# Side-chain preferences of a minibinder against HpnM

The surface that the binder covers on HpnM, a hopanoid biosynthesis protein from unclassified Betaproteobacteria, combines hydrophobic strand residues with helices bearing aromatic, small polar and charged side chains. All structures and binding outcomes described here were predicted in silico rather than measured.

Target sequence, possibly a single domain: MRRWALLGCAALLCAPALPARAQSEAADAAVTRIRAFYDALLSVMKQGDKLGIRGRYDKLAPTVRSTFDLAAMTRIAVGPEWNSIPPEQQAALIENFSQMTIATYANRFDSYSGERFEVDATAEPRNNGRIVHTKLFPSTGEPVTLNYLMRSSGDAWNVVDVYLTGTISELATRRSEFAAILKSGGPNALIESLRQQTEKSMRSSAAGPQRGTR

Starting binder, 91 residues: DDDDKKTIVYTLDMDDDDNGFDPLNFKLLSFLASVIRKLEDIDDDDDDDNIVYVVVNGYRDDDDDGKTYYPIYRLEKENGEIKSDVGFYIQ

Here is the predicted structure of the unmutated complex.
């Protein structure tokens, strides 16, 4: 006659915790986040024609929404007038800024001709965040420095600004643009401008260099 | 006259079919990178006074009263560091 006491101990050992996510990520987690973002961009570029602009948008959307703090970036880009904008328009601004951002990446990273990204292994410390230093090597033209200002929120590192060419703040650029539109036509004009930018990006893939001869 | 600054103005044409202002446009980024590299290559002590403007044609919004917004980048080497600013014109 056999005993039944043998199963309890072995079964409990088969479900170990997976703590790898918490392990030693504090120093490199921001770098890892940007490398993952660039892997998603490269994947989309290498399938560019196959996916088409809608396919690239749909494939990038989850990655862009999880990598970028789009709500915070929208608030910062709108600036001091944010708190005076009604909640429905605030939500529309965030959603339209988010869609414009995804569409911009989907439109610009539309094909692969040997482009390469380099990501520095060590992020630069900041008071409340880190800067991840990267370079884009396009197929033609000069290498471009793209530095990501990262902030931690819970377990995630998120992009809150991009320093284009290493020095030009994308959010400062957007704030200047949005201030002009808000001054001339208020929140509805800005919502419509963001929607139109999205719509143009979704139509206008790969038109630039071939058109410059006219 | 106490102005010994050297001002350079570039005009960068982006086609009308471009999606208005797009800071991720590779033509724009490659051009700005080339300007910054030229500024970094200035090795004279008094080159702190060089200012470069890049006027970007191609941002247009004709849907509302024909107002047009033109981004202008201002780049300057100051104390060995590249400083940048951006503004938009309305015409």
């Amino acid at each position: 006659m056999r005993r039944w006491a043998l199963l309890g101990c072995a079964a409990l050992l088969c479900a170990p915790a997976l703590p790898a996510r918490a392990q030693s990520e504090a120093a490199d987690a921001a770098v890892t986040r940007i490398r993952a973002f660039y892997d998603a961009l490269l994947s989309v570029m290498k399938q560019g024609d196959k996916l088409g602009i809608r396919g690239r948008y749909d494939k990038l959307a989850p990655t862009v929404r999880s990598t970028f703090d789009l709500a915070a970036m929208t608030r910062i880009a709108v600036g001091p007038e944010w708190n005076s904008i009604p909640p429905e328009q605030q939500a529309a601004l965030i959603e339209n800024f988010s869609q414009m951002t995804i569409a911009t990446y989907a439109n610009r990273f539309d094909s692969y001709s040997g482009e390469r990204f380099e990501v520095d292994a060590t992020a630069e410390p900041r008071n409340n965040g880190r800067i991840v230093h990267t370079k884009l090597f396009p197929s033609t033209g000069e290498p471009v420095t793209l530095n990501y200002l990262m902030r931690s929120s819970g377990d995630a590192w998120n992009v809150v600004d991009v320093y284009l060419t290493g020095t030009i703040s994308e959010l400062a650029t957007r704030r200047s643009e949005f201030a002009a539109i808000l001054k001339s036509g208020g929140p509805n004009a800005l919502i419509e401008s963001l929607r139109q930018q999205t719509e143009k990006s979704m139509r206008s893939s790969a038109a630039g260099p071939q058109r410059g001869t006219r | 006259d106490d102005d010994d600054k050297k001002t350079i103005v570039y005009t960068l044409d982006m086609d009308d079919d471009d999606n208005g202002f797009d800071p991720l446009n590779f033509k724009l980024l490659s051009f700005l990178a080339s300007v910054i590299r030229k500024l970094e290559d200035i090795d004279d002590d008094d080159d702190d006074d060089n200012i470069v403007y890049v006027v970007v044609n191609g941002y247009r919004d004709d849907d509302d009263d024909g107002k047009t917004y033109y981004p202008i980048y201002r780049l300057e080497k100051e104390n060995g560091e590249i400083k940048s600013d951006v503004g938009f014109y309305i015409q």

In the starting model, a binder loop placed L24 against target T104 and Y105, while binder D22 formed a salt bridge with target R108. From the binder's first helix, F26 met target R108, F109 and L136. Binder L32, Y73 and L75 gathered around target I168, and binder F88 lay across target T173, S176 and E177. Each design below was made from the best design so far and compared with it; all mutations are in the binder.

(1) L24W and L32Y were together disfavored by the calculation. The loop leucine had rested on target T104 and Y105, and the helical leucine on target I168. Bulkier aromatic rings may have fitted poorly at either site, but the variant could not be placed reliably, so its contacts were unknown.

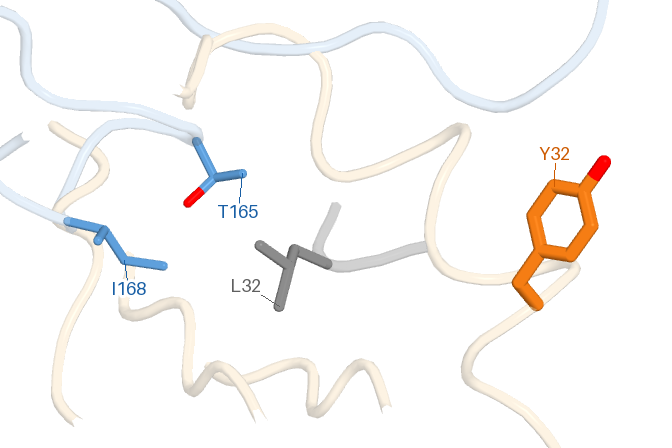
L32Y overlaid on the earlier pose near target T165 and I168, with the old side chain gray, the new one orange and target residues blue. In every panel, a dashed line is a polar contact in that particular model; only those that persist from model to model count as bonds in the text.

(2) S30F, I82Q and F88L left predicted binding essentially unchanged. On the helix, F30 reached target P138 and V144, and on the fourth strand Q82 settled against target T167. L88, however, only grazed the target helix that phenylalanine had covered. Gains and losses may have cancelled, and the starting design was retained.

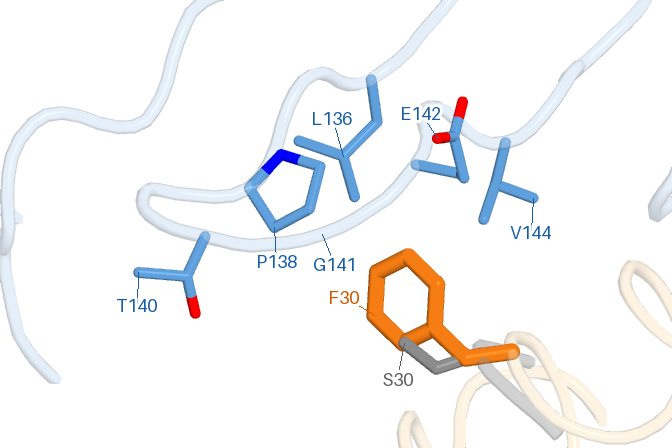
S30F beside target L136, P138, E142 and V144.

(3) With T11V, S30R and P71R, the modelled interface improved greatly, and all three mutations were carried forward. Position 11 made no persistent target contact, and position 30 only brushed the surface before and after. On the third strand, R71 reached target T173 and formed a salt bridge with target E177, where proline had made no steady contact. Binder R37 also gained packing against target E142. The new ion pair plausibly outweighed repulsion from nearby target R174, although no design isolated P71R.

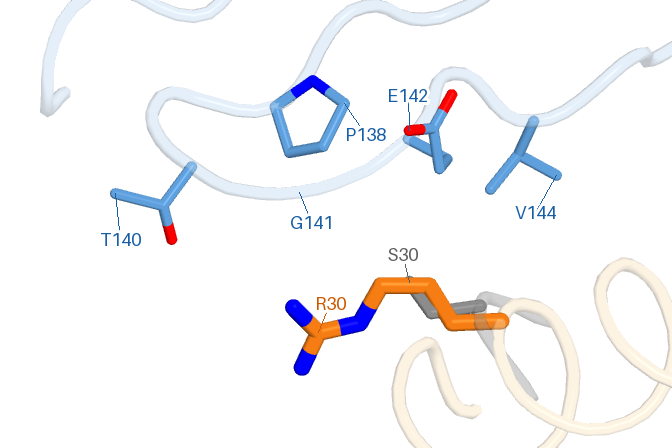
S30R beside target P138, T140, E142 and V144.

(4) The design carrying D18Y and F88V was predicted to bind more weakly. Loop residue 18 exchanged a glancing contact with target R108 for packing against target K200, which binder N19 ceased to touch. V88 still met target S176 and E177 and added a backbone hydrogen bond to the serine. These contacts did not readily explain the decline, though valine offers less surface than phenylalanine.

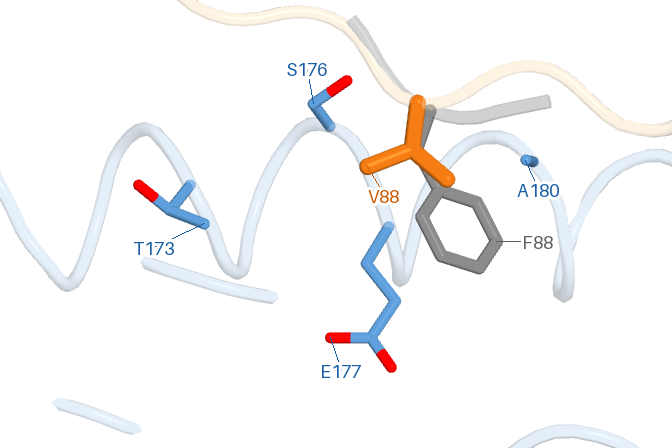
F88V with target T173, S176, E177 and A180.

(5) Y10E and I82R were expected to hurt substantially, and no dependable pose emerged. I82 had made a backbone hydrogen bond to target T167, whereas Y10, on the first strand, had no steady target partner. Introducing charges at these strand positions may have disturbed the binder's own packing.

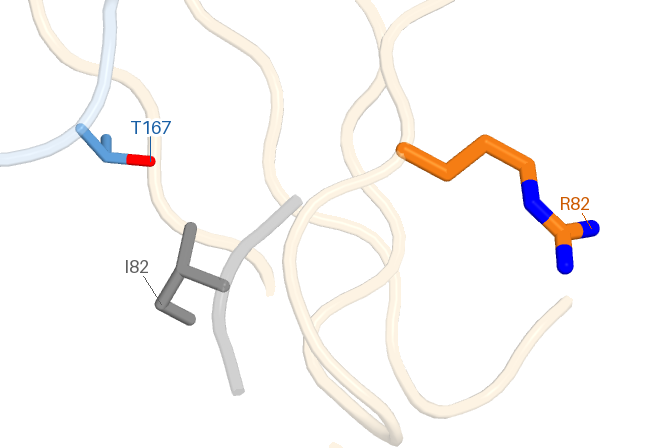
I82R overlaid on the earlier pose beside target T167.

(6) After D13E, D22F and R37N, the modelled interface deteriorated sharply, leaving the binder's placement uncertain. Phenylalanine could not preserve the salt bridge from binder D22 to target R108, and asparagine lacks the reach and charge of the arginine that had met target E142. Binder D13 had been peripheral, but the three effects could not be separated.

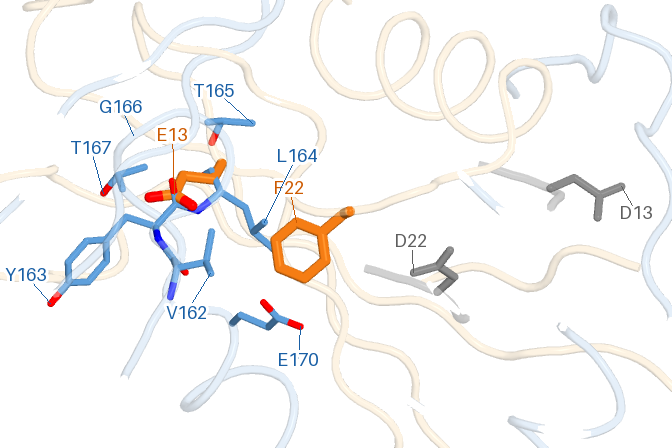
D22F and D13E overlaid on the earlier pose, with target V162 through T167 and E170.

(7) Combining D18Y with F88R weakened predicted binding. Y18 found no lasting partner, and R88 kept packing against target E177 but not S176. The binder shifted, bringing its F21 against target M100, R174 and F178. A positive charge near the target glutamate thus appeared insufficient to replace the ring, with the caveat that D18Y was also present.

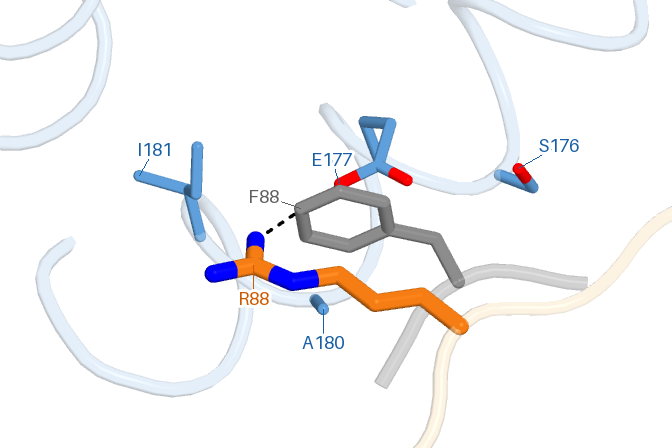
F88R with target S176, E177, A180 and I181.

(8) V11Y, R37I and Y73W were strongly disfavored, and the calculation yielded no trustworthy arrangement. On the third strand, Y73 had leaned on target I168, where tryptophan may have been too large. Removing the arginine beside target E142, or enlarging binder residue 11 outside the interface, could also have contributed.

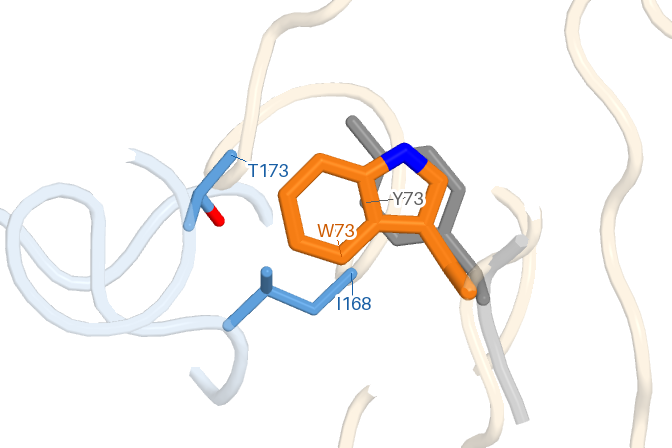
Y73W overlaid on the earlier pose near target I168 and T173.

(9) The L24Q, N25Q and S84L design was predicted to bind far more weakly, with no well-defined pose. Glutamine put a polar group where leucine had covered target T104 and Y105, and N25Q lengthened a side chain lying against target R108. S84L removed a hydroxyl suited to hydrogen bonding with the backbone of target T167. Any of these could have been costly.

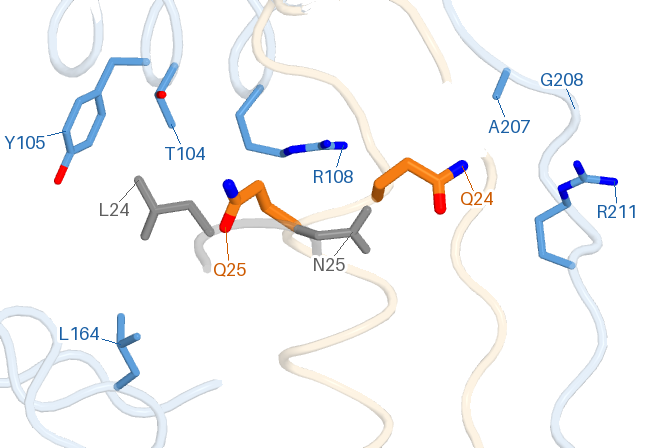
L24Q and N25Q overlaid on the earlier pose, with target T104, Y105 and R108.

(10) F26I, F31Y and I90R made the modelled interface much worse, and its new contacts could not be assigned. The binder gave up the ring that had met target R108, F109 and L136, and acquired a charge where I90 had touched the hydrophobic target residues A180 and I181. Both seemed likelier causes than the change at binder F31, which had no regular target contact.

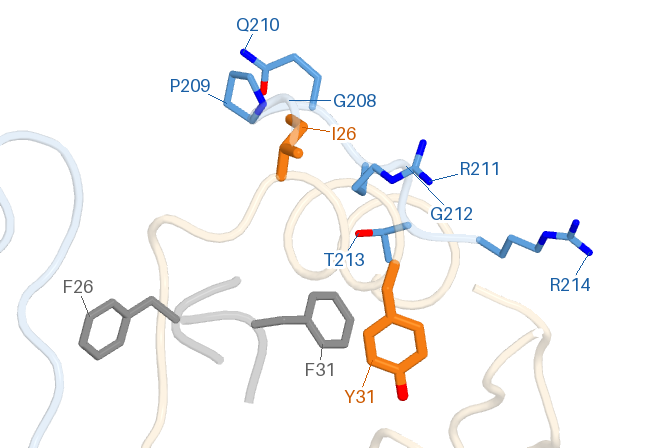
F26I and F31Y overlaid on the earlier pose, with target G208 through R214.

(11) N19Q with F26W was expected to hurt binding considerably. Q19 traded packing against target K200 for a backbone hydrogen bond. W26 kept target F109 and L136 but exchanged R108 for V144, and in the shifted pose binder R71 lost its packing against target T173. The larger ring may have displaced the binder, suggesting that aromatic character alone was not enough here.

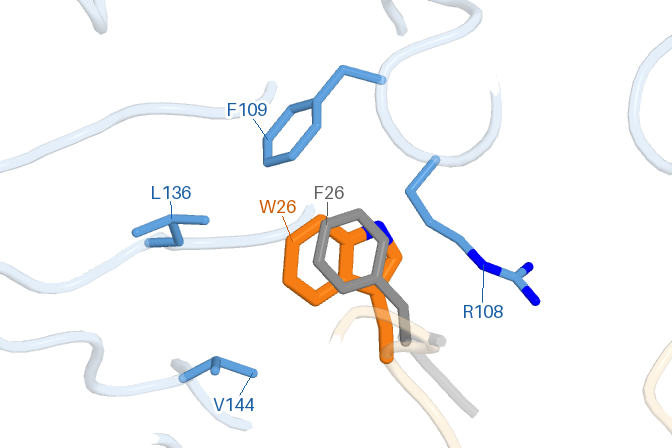
F26W among target R108, F109, L136 and V144.

(12) With L12I and L32F, predicted binding fell steeply and the docking became unreliable. L12, on the first strand, had made no sustained target contact, while L32 had shared target I168 with binder Y73 and L75. A rigid ring may have crowded this cluster, as tyrosine may have in the first design.

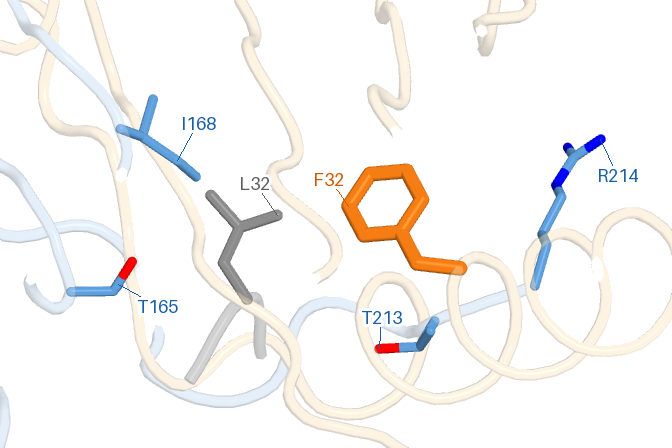
L32F overlaid on the earlier pose near target T165 and I168.

(13) N25D, L32F and E76H were heavily disfavored, again without a credible pose. Aspartate might have complemented target R108, which binder N25 had touched, and binder E76 had no stable target partner. Every design with an aromatic residue at position 32 therefore fared worse, although none tested that change alone.

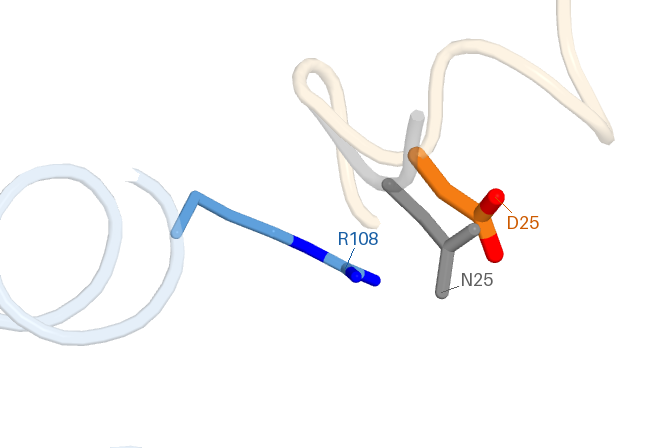
N25D beside target R108.

(14) I36V and D62K were expected to help, and both entered the best design so far. Helix residue 36 only skimmed target T165 and T167 in either form, and loop residue 62 had no steady contact. Binder R71 no longer lay close to the like-charged target R174, but the contacts otherwise offered no explanation.

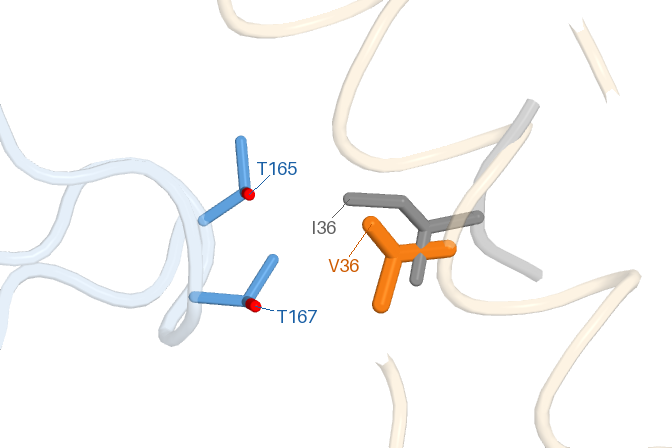
I36V near target T165 and T167.

(15) The design with T7I and D47E was predicted to bind more tightly and was carried forward. Neither position engaged the target consistently before or after, so direct contacts did not account for the gain. Isoleucine suits a strand and may have supported the binder's fold at position 7.

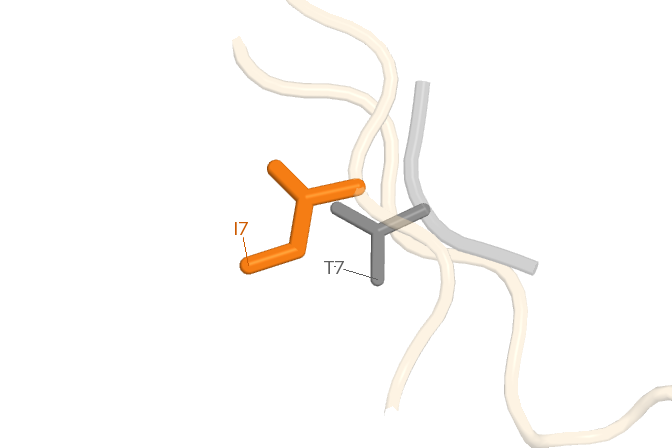
T7I, with no target residue near enough to be drawn.

(16) On introducing D18T and F88M, the modelled interface deteriorated. T18 came lightly against target K200, M88 retained target S176 and E177, and binder D22 lost packing against target R108. Flexible methionine may have covered the helix less well than a flat ring. However, every disfavored replacement of binder F88 also removed D18, so the aspartate's loss remained an alternative explanation.

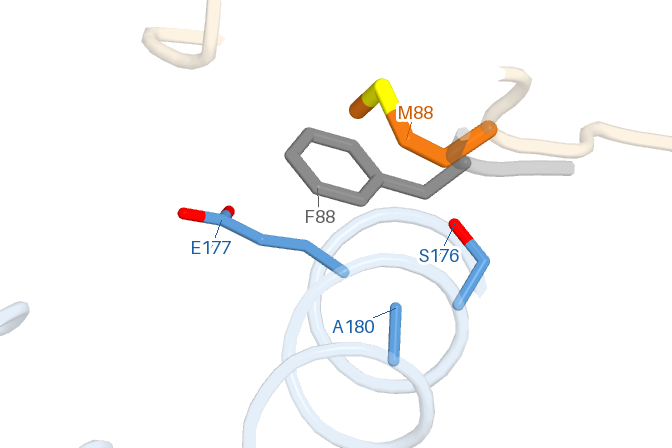
F88M with target S176, E177 and A180.

(17) L29F and R30Q greatly weakened predicted binding. F29 added target V144 to its contact with target L164, while Q30 replaced packing against target P138 with hydrogen bonds to the backbone of target T140 and E142. Meanwhile, binder I82 and V86 lost their packing against target T167 and A172, respectively. Local gains along the binder's helix may have come at the expense of its fourth strand.

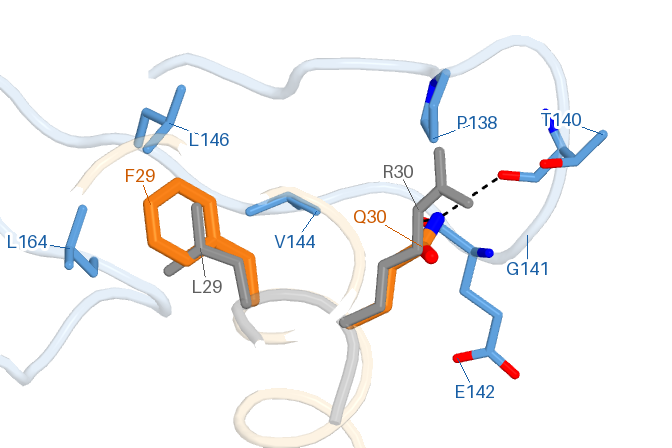
R30Q and L29F with target P138, T140, E142, V144 and L164.

(18) R30F together with I82H was disfavored by the calculation. F30 kept target P138 and added V144, but H82 made only slight contact with target T167, where isoleucine had packed. Binder D22 also lost packing against target R108. Since F30 had appeared in the neutral second design, the ring itself was not clearly at fault; losing arginine or isoleucine may have mattered more.

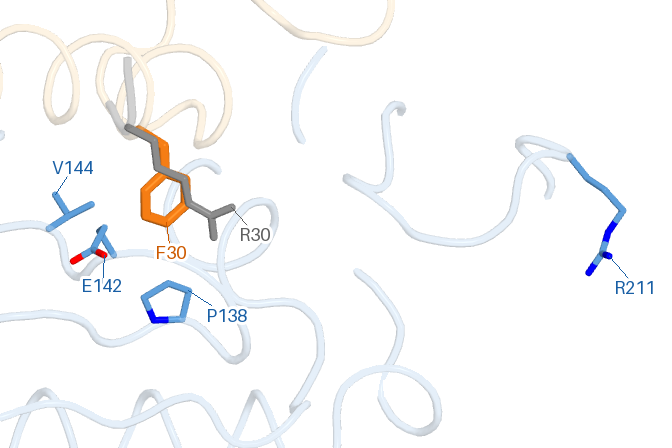
R30F with target P138, E142, V144 and R211.

The best design overall was design 15, which carried T7I, T11V, S30R, I36V, D47E, D62K and P71R. Its interface was modelled with confidence, and it was predicted to bind far more tightly than the starting design.

Final sequence: DDDDKKIIVYVLDMDDDDNGFDPLNFKLLRFLASVVRKLEDIDDDDEDDNIVYVVVNGYRDKDDDGKTYYRIYRLEKENGEIKSDVGFYIQ

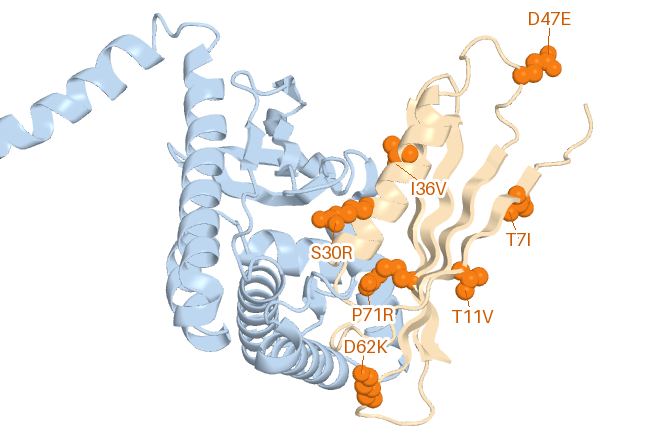
The final complex, with the target pale blue, the binder pale orange and side chains that differ from the start as orange spheres.

Taken together, the predictions favor preserving the original hydrophobic contacts and placing complementary charges around them. In the binder's loop and helix, this means an acidic D22 for target R108, leucine at 24 for target T104 and Y105, phenylalanine at 26 for target F109 and L136, and leucine at 29 for target L164. Binder L32, Y73 and L75 enclose target I168, while the small, polar S84 hydrogen bonds to the backbone of target T167. Against target T173, S176 and E177, the favored binder pairs a long, basic R71 with the flat ring of F88. Binder D61 and D63 add salt bridges to target K200 and R203.

Because mutations came in groups, preferences at single positions remain inferences. Within that limit, the predictions argue against enlarging binder residues 24, 26, 29, 32 or 73, removing the charged partners of target R108 and E142, or gaining local contacts at the cost of packing elsewhere.